# A minibinder against a Paenibacillus HxlR-type protein

A tyrosine on a target helix sat at the heart of this site, offering a ring to pack against and a hydroxyl for hydrogen bonds. It belongs to an HTH hxlR-type domain-containing protein from Paenibacillus, paired here with a 77-residue helical minibinder. All structures were predicted, and every verdict on binding was computed from them rather than measured.

Target sequence: MLTSDTEKLFTAYRIIGTKWIIHILCTLSQGPKKFSEIYGCVPSISEAILSKRLKDLQNDNLVNRTGLTHSIQNMYELTPKGAALAAFIPCLMDWFTENMN

Starting binder: PDPLTLLQQGIDRAFFAIVARDLAEDFTPAERARFDDLRDRFYASGGDDDLQEQLFPLTEKVLPTARRNREARRRRQ

Computed backbone of the complex, before any changes:
């Protein structure tokens, strides 16, 4: 593995390898959701950890809060960057299904 | 197990296998022992968040910047 590829690997793992991140991205791929809806979809996550994960995703510009100017508040949605990342998850699942039998 | 959990576990194993095989040469014996212990406990826990956070600083030691500094010192021999 090349040196620049190693640094990219570490950067990517810090984001997508952090526990629950893949579950959260997949949940939000279905459309904007309230905190409680995400909490109900992600197995075994605590509220404190979910809050931290969502804050980290916002800081990385992968998730936005929506509805702050509308009647629905505290909705979360993928940014265009987050949606692009999330689009790879089905492909990875297909690969693992075919190769991890 | 949930398919996304299985995917996450596969990603974790792939990442730390790369660290152990290709990058851990830069660990001291003590660092390697600590990495192995934390990794094994991380796997046994099903991906415990606190163990993952302890693993990150160790994996950062093998980043290209740290490796370049050690390589530069060796070239001066």
């Amino acid at each position: 593995m090349l040196t620049s590829d190693t640094e990219k690997l570490f950067t990517a793992y810090r984001i997508i390898g952090t526990k629950w991140i893949i579950h959260i991205l997949c949940t939000l791929s279905q459309g904007p959701k309230k905190f409680s809806e995400i909490y109900g979809c992600v197995p075994s996550i605590s509220e404190a950890i979910l809050s931290k994960r969502l804050k980290d995703l916002q800081n990385d510009n992968l998730v936005n809060r929506t509805g702050l100017t509308h009647s629905i508040q505290n909705m979360y949605e993928l940014t265009p960057k987050g949606a692009a990342l999330a689009a790879f998850i089905p492909c990875l699942m297909d690969w693992f299904t075919e190769n991890m039998n | 197990p949930d398919p996304l959990t299985l995917l996450q576990q596969g990603i974790d194993r792939a990442f730390f296998a790369i660290v152990a095989r290709d990058l851990a040469e830069d660990f001291t014996p003590a660092e390697r022992a600590r990495f192995d212990d934390l990794r094994d406990r991380f796997y046994a826990s099903g991906g415990d968040d606190d163990l993952q956070e302890q693993l990150f600083p160790l994996t950062e030691k093998v980043l290209p910047t740290a490796r370049r500094n050690r390589e530069a010192r060796r070239r001066r021999q």

The binder's first helix laid Ile11, Asp12, Phe15 and Phe16 against that tyrosine, target Tyr13, while binder Leu4 and Leu7 met a patch around target Met93. The third helix ran across target Phe10 and Arg14. Below, residues are the binder's unless assigned to the target. Each design was built from and compared with the reference, the best design up to that point.

## Around target Tyr13

The first design combined F56D and L63I in the third helix, where Phe56 lay against target Tyr13 and Arg14, and Leu63 against target Phe10. The result was a predicted loss. Ile63 still reached target Phe10, but Asp56 found no lasting partner, even with an arginine nearby. The missing ring was the likelier cause, although the replacements were not separated.

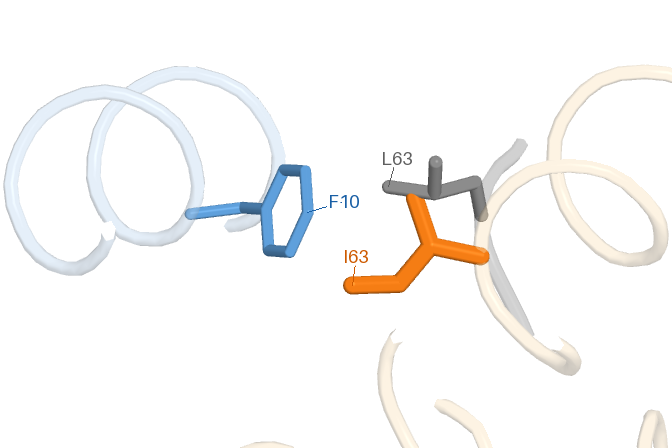
L63I beside target Phe10, with the old side chain in gray, the new one in orange and the target in blue. Dashes in these pictures mark polar contacts in a single prediction; the text follows the consensus of the predictions, so the two can differ.

F56Y alone added a hydroxyl to the same ring on target Tyr13 and Arg14. Predicted binding stayed about level. Tyr56 kept both contacts, which suggested that this position depended on aromatic packing and had room for a hydroxyl.

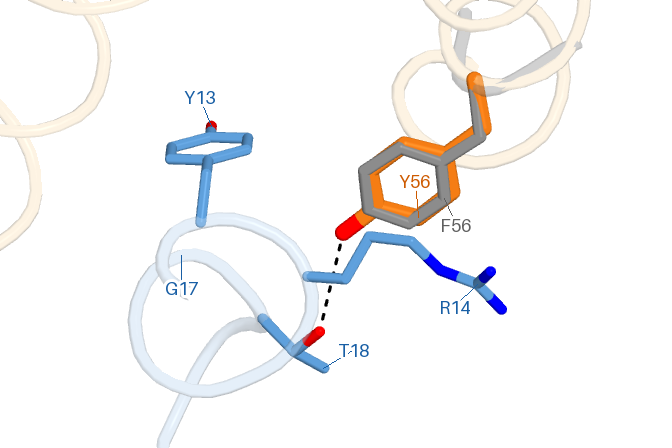
F56Y with target Tyr13, Arg14, Gly17 and Thr18.

In the first helix, Q9R changed a glutamine with no stable target contact, and F16Y changed a ring resting on target Tyr13. Neither a gain nor a loss was predicted. Arg9 stayed out of the interface and Tyr16 packed as the phenylalanine had, while Gln8 picked up a hydrogen bond to the backbone of target Ile16.

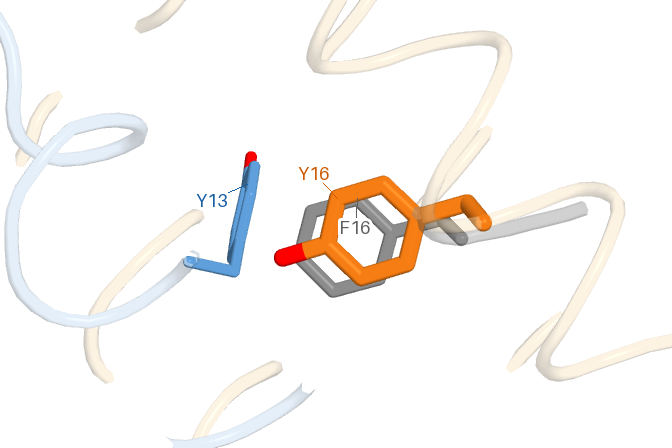
F16Y next to target Tyr13.

Q52L replaced a third-helix glutamine that hydrogen-bonded to target Tyr13 and to the backbone of target Gly17 and Lys19. The prediction hardly moved, and the starting binder remained the reference. Leu52 only grazed the target, and Gln8 shifted its backbone bond from target Gly17 to Ile16. Perhaps the bonds of Gln52 did little more than repay the cost of taking its amide out of water.

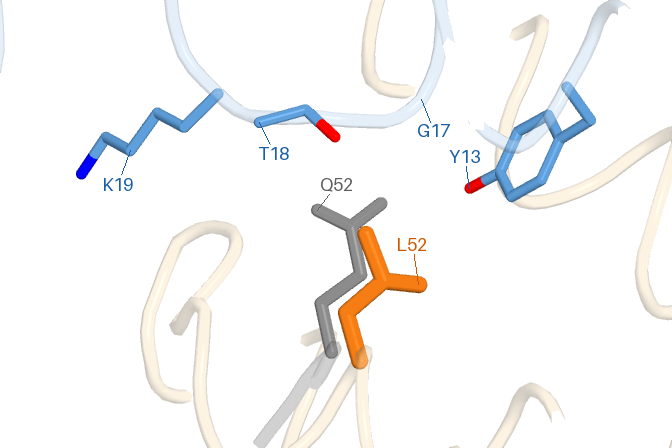
Q52L among target Tyr13, Gly17, Thr18 and Lys19.

F16Y, at the ring on target Tyr13, was then paired with T65I, at a third-helix threonine that just brushed target Glu7. This brought a predicted gain, and both replacements entered the reference. Tyr16 kept its packing and Ile65 had no regular contact, but Arg67 formed a salt bridge with target Glu7 and Gln8 bonded to the backbone of target Ile16. Since F16Y had made little difference alongside Q9R, an indirect effect of Ile65 on its helix was plausible, though unproven.

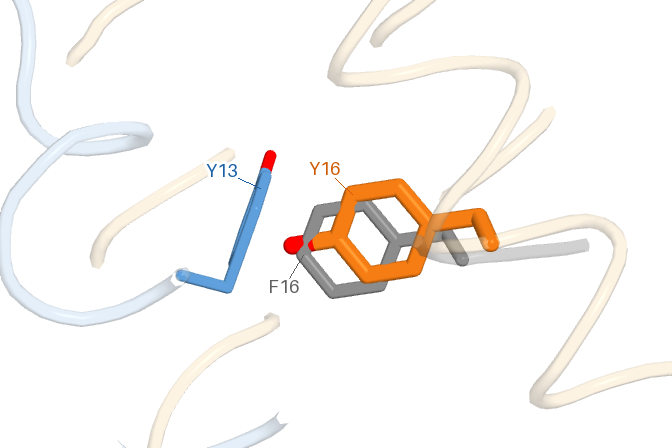
F16Y and the ring of target Tyr13.

## The target's Gly17 backbone and Phe10 ring

Gln8, in the first helix, now lay on target Gly17 while bonding to the backbone of target Ile16. Replacing it through Q8F produced a predicted loss. Phe8 settled against target Gly17 and Lys19 but could not hydrogen-bond, probably leaving polar backbone covered and without a partner.

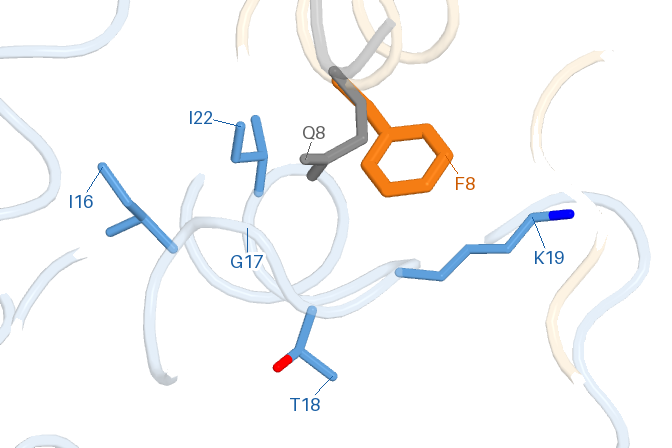
Q8F beside target Ile16 through Lys19 and Ile22.

V19P and L63F together altered the residues flanking target Phe10: Val19 from the first helix, and Leu63, which also touched target Glu7. The predicted loss was large, and the binder could no longer be placed reliably. Proline may have disrupted the helix, or the larger ring may have crowded the interface.

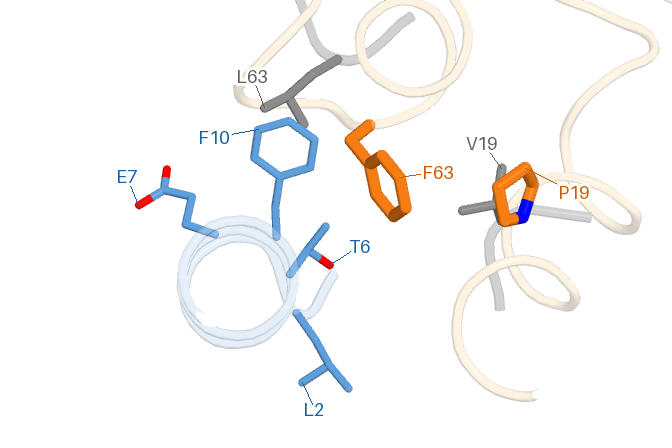
L63F and V19P with target Leu2, Thr6, Glu7 and Phe10.

Q8H revisited the glutamine at target Ile16 and Gly17, accompanied by E31D at a second-helix position away from the interface. A predicted gain made this pair part of the reference. His8 lay against target Gly17 and Lys19, as phenylalanine had, but also hydrogen-bonded to the backbone of that glycine. Elsewhere, Arg70 bonded to the backbone of target Leu2, while Asp49 lost its salt bridge to target Arg53. Neither replacement could be credited alone.

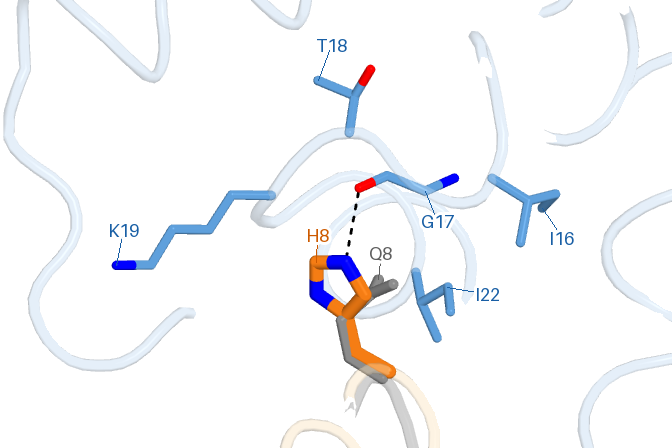
Q8H with target Ile16, Gly17 and Lys19.

## Target His23 and the middle of the site

D2P removed the loop aspartate that hydrogen-bonded to target His23, and H8Q exchanged the histidine on target Gry17's neighbor Lys19, and on target Gly17 itself, for glutamine. The prediction was essentially unchanged, so neither was kept. Pro2 had no lasting contact, and Gln8 regained its bond to the backbone of target Ile16. Both effects could have been small, or they could have cancelled.

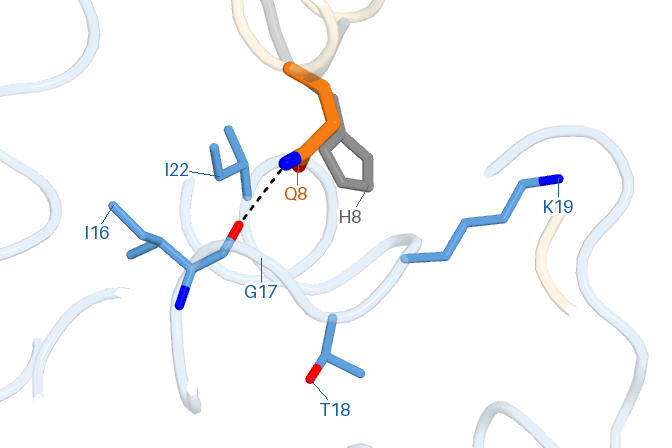
H8Q near target Ile16, Gly17, Lys19 and Ile22.

Y16R and Q52N both concerned target Tyr13, against which Tyr16 packed and to which Gln52 hydrogen-bonded. A large predicted loss followed, with no trustworthy model of the complex. Because position 52 had tolerated leucine, suspicion fell on losing the ring at 16, although a short, polar asparagine might have carried its own cost.

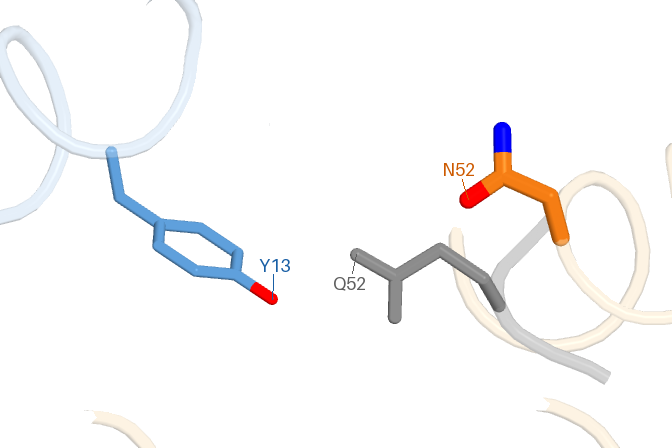
Q52N beside target Tyr13, with the variant laid onto the earlier design's pose.

Next came D2M, at the aspartate bonded to target His23, with L4D, at a first-helix leucine nestled among target Ile22, His23, Cys26 and Met93. This design suffered a large predicted loss. Met2 reached target Pro43, but Asp4 retained only target His23, and His8 lost its hold on target Gly17. A carboxylate probably suited this largely nonpolar patch poorly, and losing the Asp2 bond may have added to the damage.

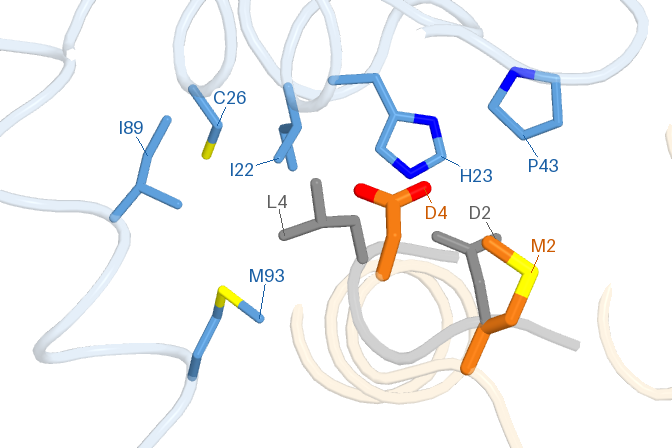
L4D and D2M with target Ile22, His23, Cys26, Pro43 and Met93.

## From the target's N-terminus to its Lys19 loop

H8R changed the histidine bonded to the backbone of target Gly17. With it, R70K changed a third-helix arginine that lay along target Met1 and Leu2 and bonded to the latter's backbone. Together they gave a predicted loss. Arg8 moved onto target Ile22, and Lys70 only skimmed target Leu2 and Thr3. Both backbone bonds had gone, and either could have mattered.

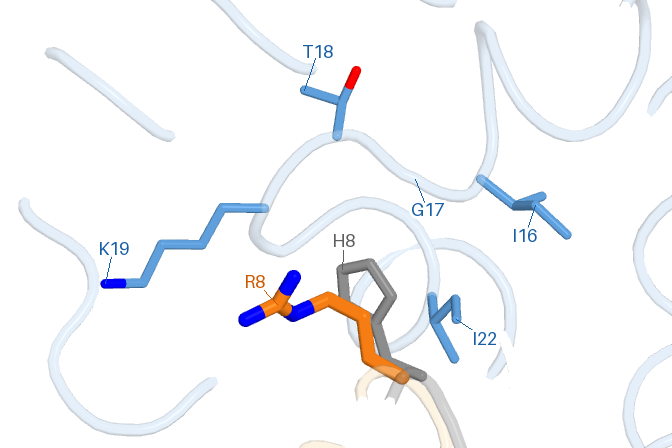
H8R with target Gly17, Lys19 and Ile22.

R13I replaced a first-helix arginine in glancing contact with target Met100, while A66L enlarged a third-helix alanine sitting against target Leu2. The outcome was a large predicted loss. No dependable arrangement of the complex emerged, so crowding at position 66 was only a reasonable guess.

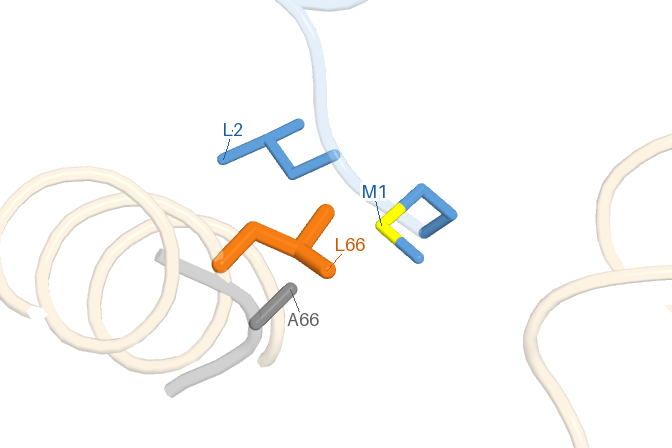
A66L near target Met1 and Leu2, with the variant superimposed on the earlier design's pose.

H8Q was then made alone, removing the histidine from target Gly17 and Lys19. It yielded a predicted gain and became the reference. Gln8 bonded to the backbone of target Ile16 and touched target Ile22. Nearby, the Gly47 backbone bonded to target Lys19, and Asp49 met target Trp20 and recovered its salt bridge to target Arg53. The flexible amide may have let this region seat better. In hindsight, the earlier gain with histidine may have owed more to E31D, and D2P had probably masked the benefit of glutamine.

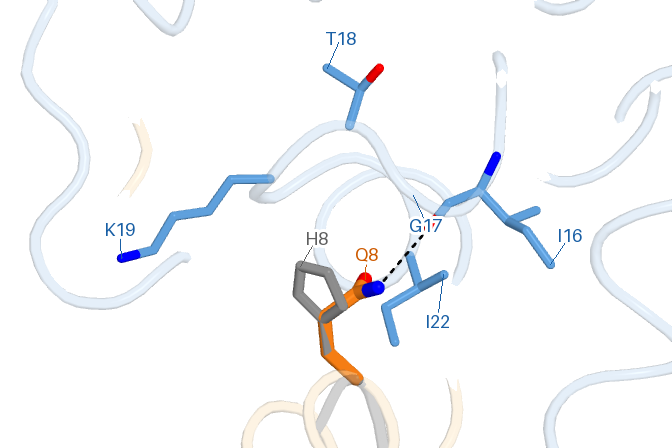
H8Q alongside target Ile16 through Lys19 and Ile22.

## The flanks of the site

I18Q changed a first-helix isoleucine resting on target Leu9, and E53R reversed the charge of a third-helix glutamate that scarcely reached target Arg53. The pair gave a predicted gain and was carried forward. Gln18 still lay on target Leu9, and Asp22 gained packing against target Thr6. Binder Arg53, however, sat close to target Arg53, where repulsion would be expected, so the contacts did not readily explain the gain.

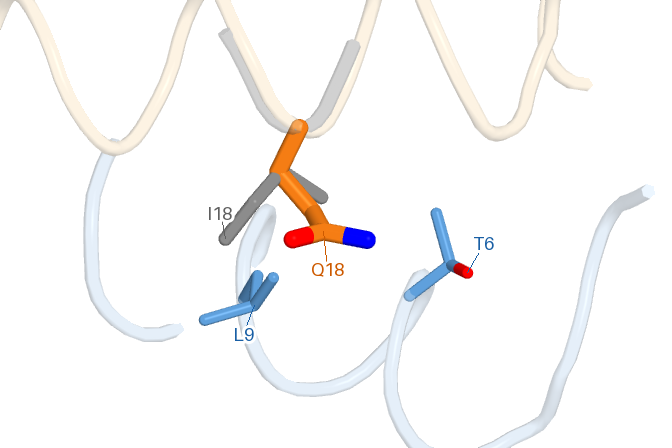
I18Q with target Thr6 and Leu9.

A66F put a ring in place of the alanine against target Leu2. On its own, it caused a large predicted loss. Phe66 met target Thr3 instead, Leu23 and Arg67 both lost target Leu2, and the backbone bond between Asp22 and target Met1 disappeared. Bulk here seemed to displace the target's N-terminus, in keeping with the design that carried Leu66.

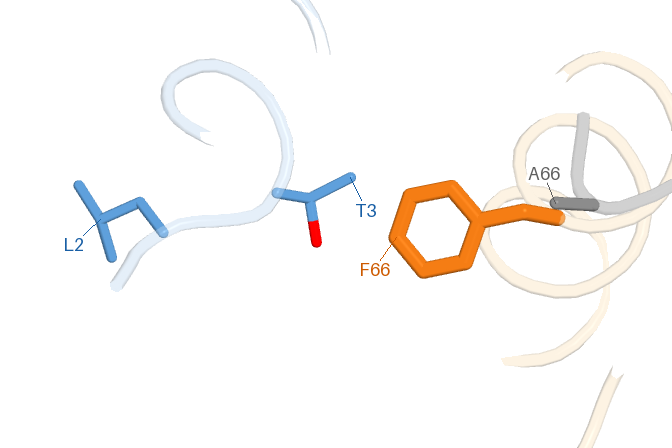
A66F beside target Leu2 and Thr3.

D2R replaced the aspartate bonded to target His23, and L7I reshaped a first-helix leucine lying against target Leu92, Met93 and Phe96. A large loss was predicted. Arg2 found no stable partner, and Ile7 kept only target Met93. Isoleucine branches closer to the backbone and may have covered the patch less well, but its share could not be separated from that of the charge reversal.

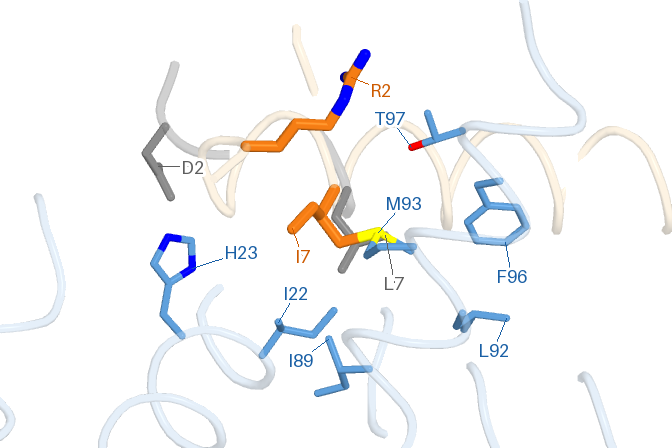
L7I and D2R with target His23, Leu92, Met93 and Phe96.

## The whole interface

The best design was the reference established by I18Q and E53R, which also carried F16Y, E31D and T65I, with position 8 back at glutamine. It showed a large predicted gain over the start, and its interface was modelled with confidence.

Final binder: PDPLTLLQQGIDRAFYAQVARDLAEDFTPADRARFDDLRDRFYASGGDDDLQRQLFPLTEKVLPIARRNREARRRRQ

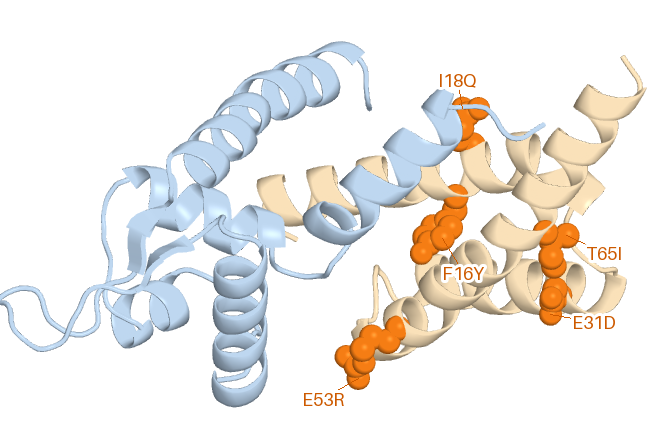
The final complex, with the target in pale blue, the binder in pale orange and side chains that differ from the start as orange spheres.

The predictions favored aromatic rings at binder positions 16 and 56 around target Tyr13, with either phenylalanine or tyrosine acceptable. Ile11, Asp12 and Phe15 completed that core but were never varied. At position 8, glutamine bonded to the target backbone did best, and at 66 a small alanine left room for target Leu2. Positions 18 and 52 appeared more forgiving.

On the weaker evidence of paired replacements, the predictions also favored Leu4 and Leu7 on the patch around target Met93, Asp2 at target His23, Val19 and Leu63 on target Phe10, and Arg70 by the target's N-terminus. They argued against charge in place of packing at 4, 16 or 56, proline within the first helix, phenylalanine or arginine at 8, and bulk at 66.